The target is a reverse transcriptase zinc-binding domain-containing protein from Camelineae, possibly just one domain of it.

Target sequence: MMKWIGGATGTCVLCDNNIETRDHLFFSCPFVSEIWAVIAKGIFKDKYSTDWSQLLDHVSNANQTQLESYLSRSAFQATVYTIWGERNGRRHGEEPHSTTLLTTWIDKHIRNKISTIRRMGDRRYDEAYQAWLISRT

Starting nanobody, numbered sequentially along the chain: EVQLVESGGGQVETGGSLRLSCQASGSTAEIIREAWFRQRPGKEREFVATIFLVGGFTTYGSSVKGRFTISRDNAKSTVYLQMNSLKPEDTAVYYCYAADIDWESWGQGTQVTVSS

In silico complex, binder last:
């Protein structure tokens, strides 16, 4: 479970227009929502949202199939960590990265994660790569 | 939260190479970002290199790009900084850094001295 960092956080370093809160950073921020839309719409479909609480309820839902749960949780976690990593880097003086580059990093990460599982012989995830590819625009 | 221990610092001549190691212990599975920073004499701590959990992608400070390489050994919970073509201005205390959303941790630092 994710804990909000003690939050006397001022303006969001990703969009420069809003106060940084958990709900802004995940995923209503204009910078973040651009990335999230590309990653998540094909996976979440009619459950797609930029609202943290709705997304958390969905990825925690026991009624998803094993494949749906794997892909939705993978997309959610990878995007959260990538966004936080970018935010953290900017606050430590690192050069900003574009939404396009960050989206590419998330996509490549998930493809690599799925490929590793397939090579280890876990046939439950044989479909995951095809489903991920289909979910990309 | 993690504890970080750097090693591999020392003295080396200009043009030489050195490899720093940072071993993490504790809740290492929670780490989402690892990095190296340095503090040159009389300067503020500055970014050197980072490696991201997602994708293992790396980025570098402009003064070290092309000369330094960050890498990670997941099995050993260890991050490395390979420093090539070292210059006197690379003389600094180098700090390992790791973070999750809820915490950040710094190592004690290791001295790198590059002589003329």

All structures and binding outcomes here come from prediction, not measurement.

The first trial makes R33K in the binder's CDR1, and predicted affinity increases relative to the starting design. R33 lies against the target's N88, hydrogen bonds to it and forms a salt bridge with the target's E94. Lysine keeps all of this and also touches the target's W84. The binder's CDR2 adjusts as well: T50 gains a hydrogen bond to E94, F52 trades the target's W105 for Y81 and T82, and V54 lets go of the target's A78. The slimmer lysine may supply the same positive charge while letting its neighbors settle more comfortably. K33 is carried forward.

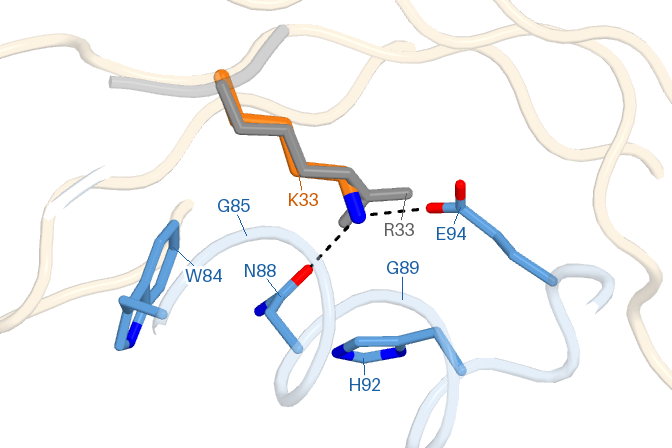
R33K with target residues W84, N88, H92 and E94, showing the old side chain in gray, the new one in orange and the target's residues in blue. Dashes in these pictures mark polar contacts in a single prediction; the description keeps to bonds found in a majority of the models.

Next comes the CDR2 pair T50E and F57S, whose predicted binding is far weaker than that of the best design so far. The variant has no reliable placement on the target, so we can reason only from the old contacts. T50 hydrogen bonds to the target's E94, and a glutamate there would bring like charges together. F57 rests against the target's W105 and K108, a surface that serine is probably too small to cover. Either mutation could be responsible, and neither is kept.

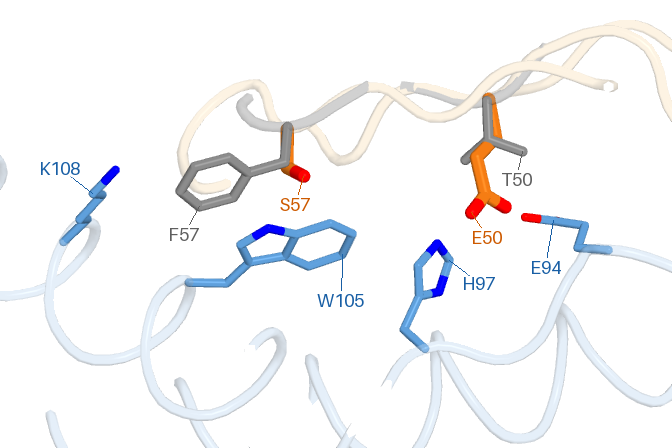
T50E and F57S overlaid on the earlier design's pose, with target residues E94, H97, W105 and K108.

Introducing T59L in CDR2 and D102V in CDR3 sharply decreases predicted affinity, and again the complex cannot be modelled with confidence. In the best design so far, T59 sits against the target's H97 and W105, while D102 hydrogen bonds to the backbone of the target's K3. Leucine may be too bulky for the first site, and a valine side chain cannot make the bond at the second. Their separate effects are unknown, and both are dropped.

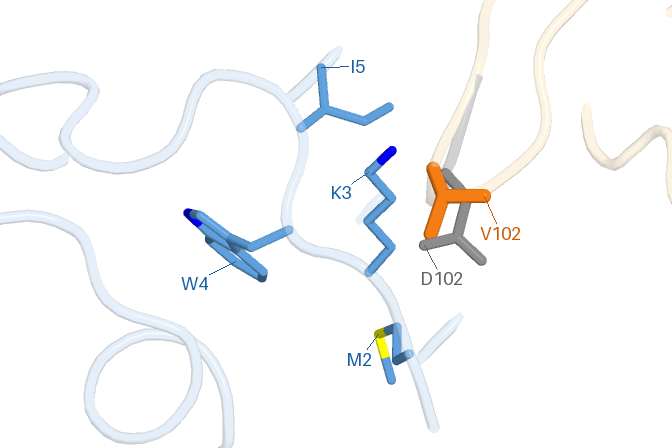
D102V overlaid on the earlier design's pose, with target residues M2, K3, W4 and I5.

For I101L in CDR3, predicted binding holds steady. I101 occupies a hydrophobic patch formed by the target's M2, Y81 and W84. Leucine stays against both aromatic rings but loses M2, and the binder's K33 no longer nestles against the target's N88. The patch seems to accept either branched aliphatic side chain. With nothing gained, I101 stays.

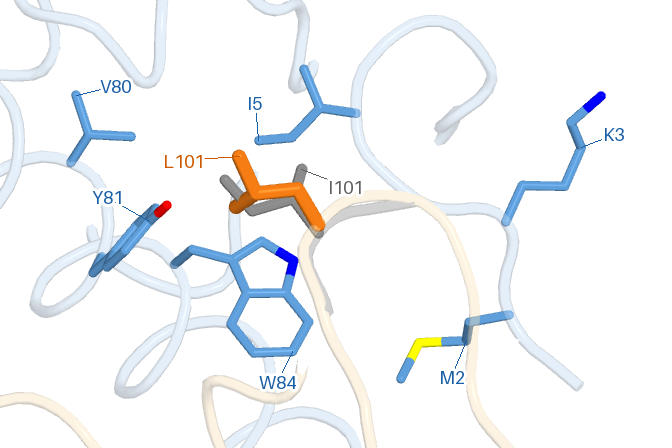
I101L with target residues M2, I5, Y81 and W84.

Introduce Y97N and D100I together in CDR3 and you get a decline in predicted binding. Y97 hydrogen bonds to the target's N88 and leans on its H92, whereas the shorter asparagine only grazes them. D100 has little contact with the target, and I100 picks up a hydrogen bond to the target's W84 through its backbone. Elsewhere, the binder's K33 shifts from W84 to G85, its F52 moves from Y81 and T82 back to W105, and its F37 reaches E94. Losing the tyrosine's reach is a plausible cause, though the pair does not isolate it. Neither mutation is retained.

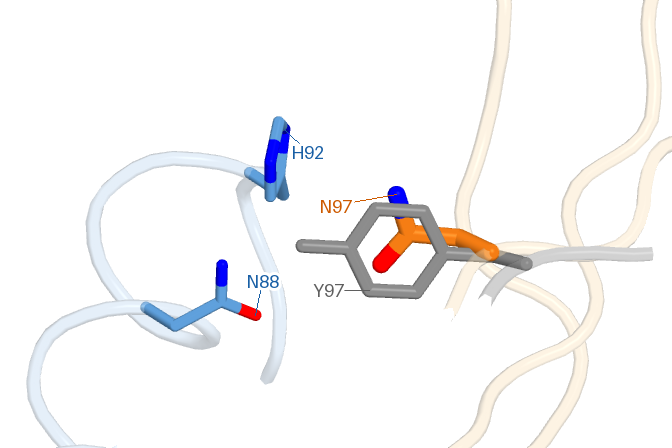
Y97N with target residues N88 and H92.

With K33D in CDR1 and Y97F in CDR3, predicted binding trails the best design so far by a wide margin. No trustworthy complex emerges. Aspartate puts a negative charge where K33 pairs with the target's E94, and it is too short to copy lysine's contacts with W84 and N88. Phenylalanine keeps the ring that meets the target's H92 but lacks the hydroxyl for bonding to N88. The charge reversal is the more obvious suspect, but that is chemical inference. Both are discarded.

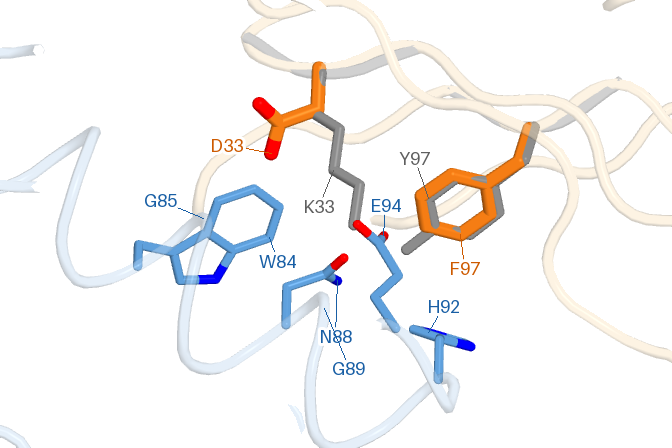
K33D and Y97F overlaid on the earlier design's pose, with target residues W84, N88, H92 and E94.

The following trial combines I32R in CDR1 with F57S in CDR2, and predicted affinity falls far below that of the best design so far. The binding mode becomes uncertain here too. I32 fits against the target's Y81 and W84, where a long, charged arginine may be hard to accommodate. Serine again removes the ring that covers the target's W105 and K108. F57S has now appeared in two badly affected variants, but always with a partner that could explain the loss. The pair is set aside.

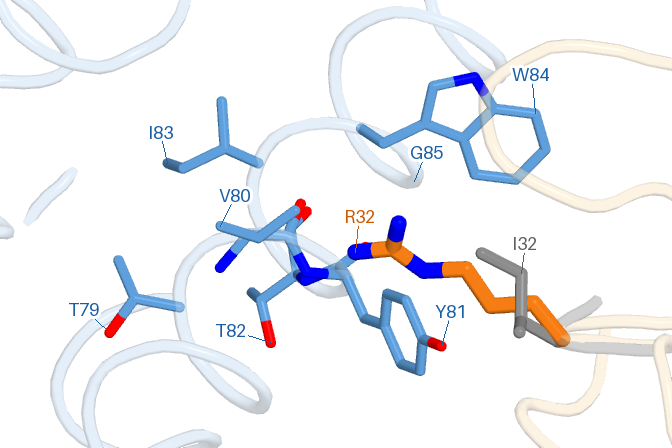
I32R overlaid on the earlier design's pose, with target residues V80, Y81, W84 and G85.

Tested alone, T59K in CDR2 gives weaker predicted binding than the best design so far. Lysine forms a new salt bridge with the target's E94 and still touches H97, but it gives up threonine's contact with W105. The binder also loses the hydrogen bonds from T50 to E94 and from D102 to the backbone of the target's K3. Since E94 already has the binder's K33 as a partner, another cation may not repay what it displaces. Together with the earlier leucine variant, this suggests that a compact residue suits position 59, and threonine remains.

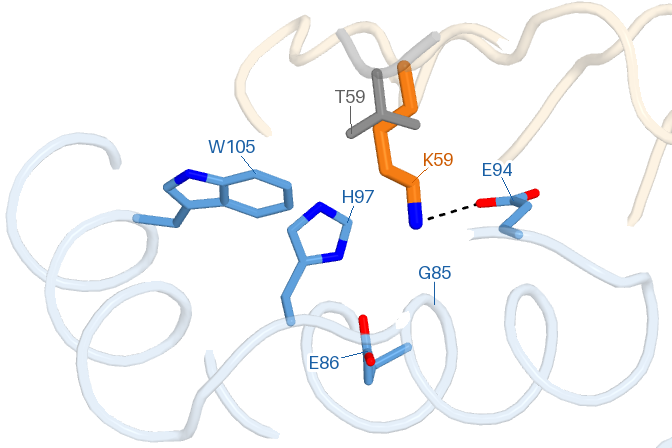
T59K with target residues E86, E94, H97 and W105.

Introducing G55S into CDR2 leaves predicted affinity essentially unchanged. G55 hydrogen bonds through its backbone to the target's H109, and serine exchanges that bond for simple contact with the histidine. Meanwhile the binder's K33 loosens against the target's N88, and its F52 comes away from Y81 and T82. There appears to be room for a small side chain here, but serine brings no net benefit and is not adopted.

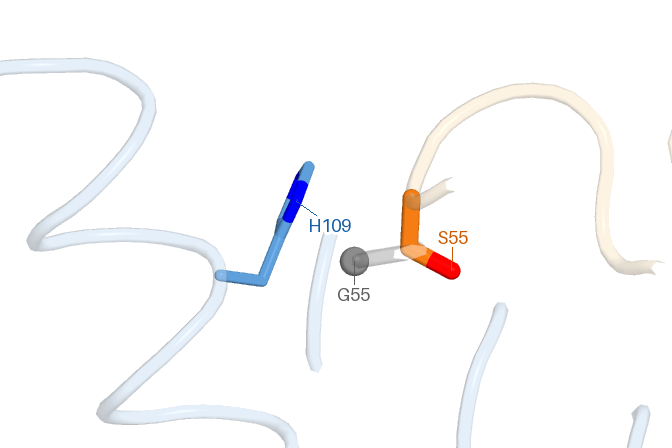
G55S with target residue H109.

With F52W in CDR2 and A99L in CDR3, predicted binding improves. F52 touches the target's Y81, T82 and G85. Tryptophan gives up Y81, keeps T82 and G85, and extends to E86 and W105, so its larger ring bridges helical residues that are far apart in sequence. G85, having no side chain, probably leaves room for it. A99 touches only the target's W84, while leucine reaches N88 as well.

The binder's K33 responds by leaving W84 and N88 to lie against G85 and hydrogen bond to its backbone, still paired with E94. The binder's E30 also gains a hydrogen bond to the target's Y81. Fuller packing is a reasonable explanation, although the credit cannot be divided between the mutations. Both are carried forward.

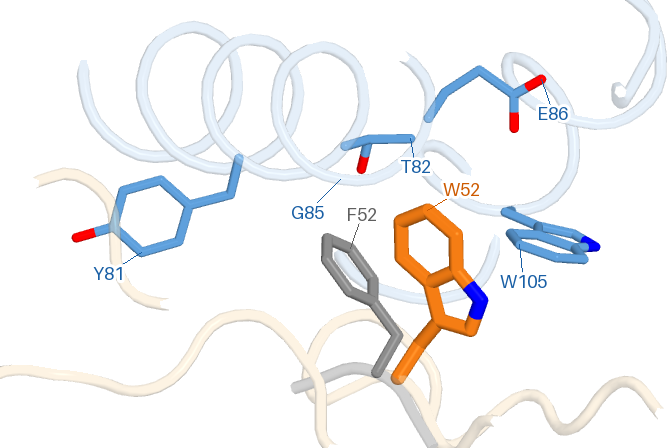
F52W with target residues Y81, T82, G85, E86 and W105.

Make G55A and F57I in CDR2 and the result is an improvement in predicted binding. By this stage G55 only brushes the target's H109. Alanine contacts both K108 and H109, and the backbone hydrogen bond to H109 returns. Isoleucine keeps phenylalanine's contact with the target's W105 but not with K108, and the binder's L53 settles against the target's Y81. The methyl group may seat the loop better than glycine or serine does, but serine was tested in a different background and alanine arrives with a partner. The pair joins the best design so far.

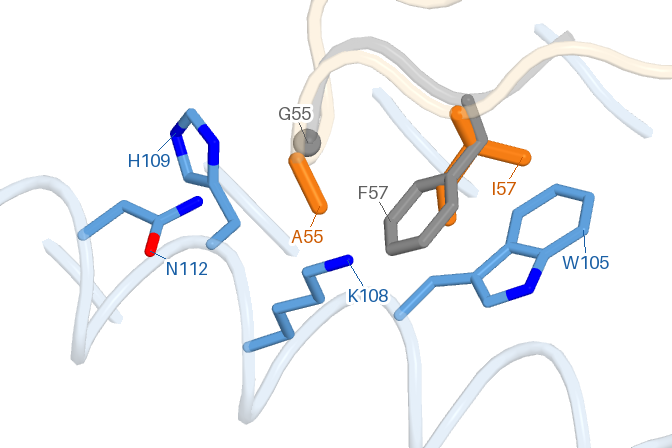
G55A and F57I with target residues W105, K108, H109 and N112.

Predicted binding by the variant with I57P in CDR2 and L99K in CDR3 falls far behind the best design so far. It has no dependable modelled arrangement. Proline restricts the backbone and could distort the strand that presents I57 to the target's W105. Lysine introduces a charge where L99 is tucked against the target's W84 and N88, close to the binder's own K33. Either could be costly, and neither is taken further.

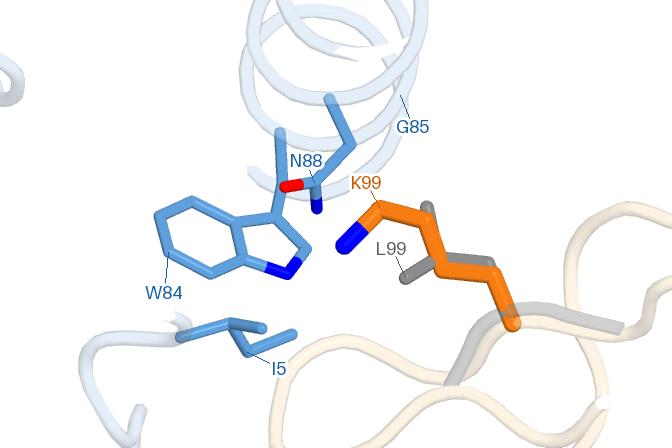
L99K overlaid on the earlier design's pose, with target residues I5, W84, G85 and N88.

For T50G and I57R, both in CDR2, predicted affinity matches the best design so far. Glycine gives up T50's hydrogen bond to the target's E94 and makes no consistent contact, while arginine lies against the target's W105 as isoleucine does. The binder's K33 loses some contact with G85, but D100 gains a backbone hydrogen bond to the target's W84, and D102 again bonds to the backbone of K3. So the T50 bond is dispensable in this combination. Position 57 also need not be strictly hydrophobic, perhaps because arginine's long chain can cover the tryptophan ring. The design stays as it is.

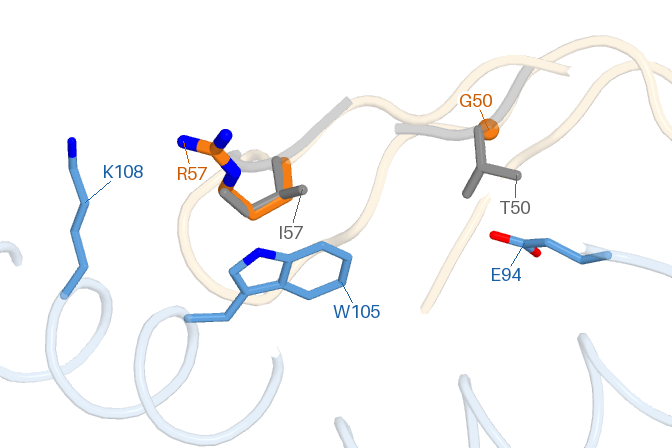
T50G and I57R with target residues E94, W105 and K108.

With D102Y in CDR3, predicted binding is on par with that of the best design so far. D102 only skims the target's M1, M2 and K3 in the current model. Tyrosine lies against both methionines and hydrogen bonds to the backbone of M1. These extra contacts bring no evident gain, possibly because a chain terminus is too mobile to offer much purchase. D102 is left in place.

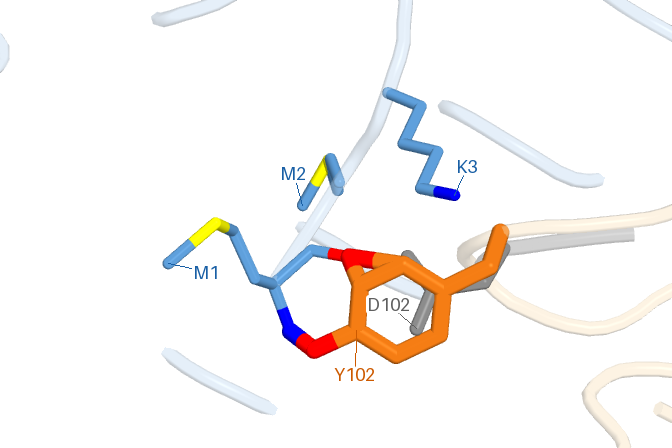
D102Y with target residues M1, M2 and K3.

Introducing K33V in CDR1 and I57V in CDR2 greatly decreases predicted affinity, leaving no convincing model of the complex. Valine at 33 can provide neither the salt bridge to the target's E94 nor the side-chain hydrogen bond to the backbone of G85. Valine at 57 shortens the side chain that meets the target's W105. The loss of lysine looks the more drastic change and echoes the K33D variant, though neither was tested alone. Both mutations are dropped.

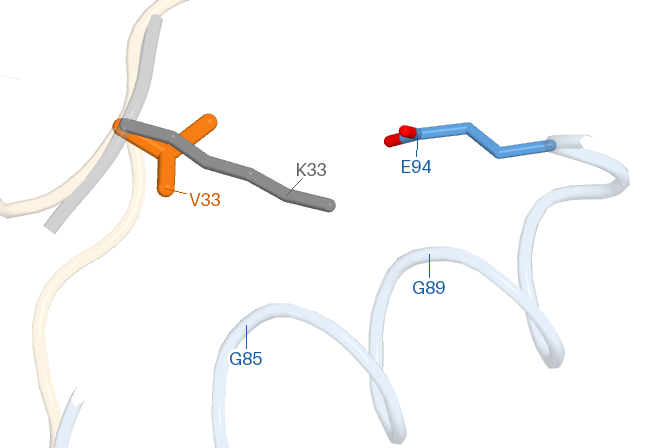
K33V overlaid on the earlier design's pose, with target residues G85, G89 and E94.

The best design overall carries R33K, F52W, G55A, F57I and A99L. It is predicted to bind far better than the starting nanobody, and its interface is modelled with confidence.

Final sequence: EVQLVESGGGQVETGGSLRLSCQASGSTAEIIKEAWFRQRPGKEREFVATIWLVAGITTYGSSVKGRFTISRDNAKSTVYLQMNSLKPEDTAVYYCYALDIDWESWGQGTQVTVSS

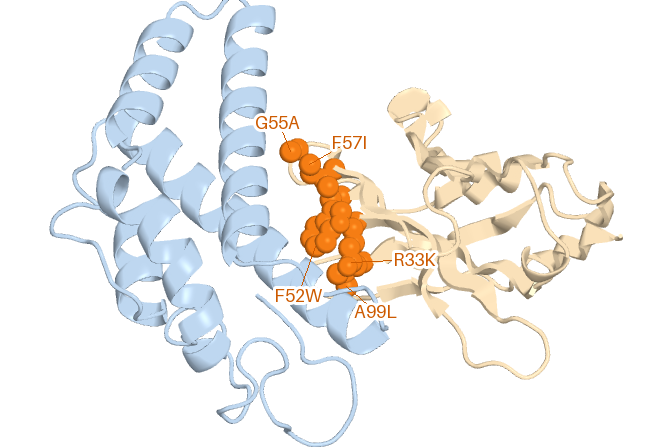
The whole final complex, with the target in pale blue, the binder in pale orange and the side chains that differ from the start as orange spheres.

The predictions favor a binder that covers the target's helical surface with nonpolar side chains and offers a positive charge to its E94. That charge comes from binder position 33, where lysine does better than arginine. The target's Y81 and W84 are well served by branched aliphatic residues, with I32 and I101 on both rings, L53 on Y81 and L99 on W84. Leucine also works at 101. The target's H92 is met by the binder's aromatic F37, Y97 and W106, with a hydrogen bond from E104.

In CDR2, the favored combination is a large aromatic at 52 over the target's G85 and W105, alanine at 55 against K108 and H109, and a compact threonine at 59. Position 57 seems to need enough side chain to cover W105, which phenylalanine, isoleucine and arginine all provide. The evidence for 52, 57 and 99, and for alanine at 55, comes from paired mutations.

The predictions disfavor lysine at 59 and show no reward for extra contact with the target's N terminus. More tentatively, since these changes came in pairs, they argue against removing the charge at 33, placing acids near the target's E94, putting charges at 32 or 99, shortening Y97, and using serine, valine or proline at 57.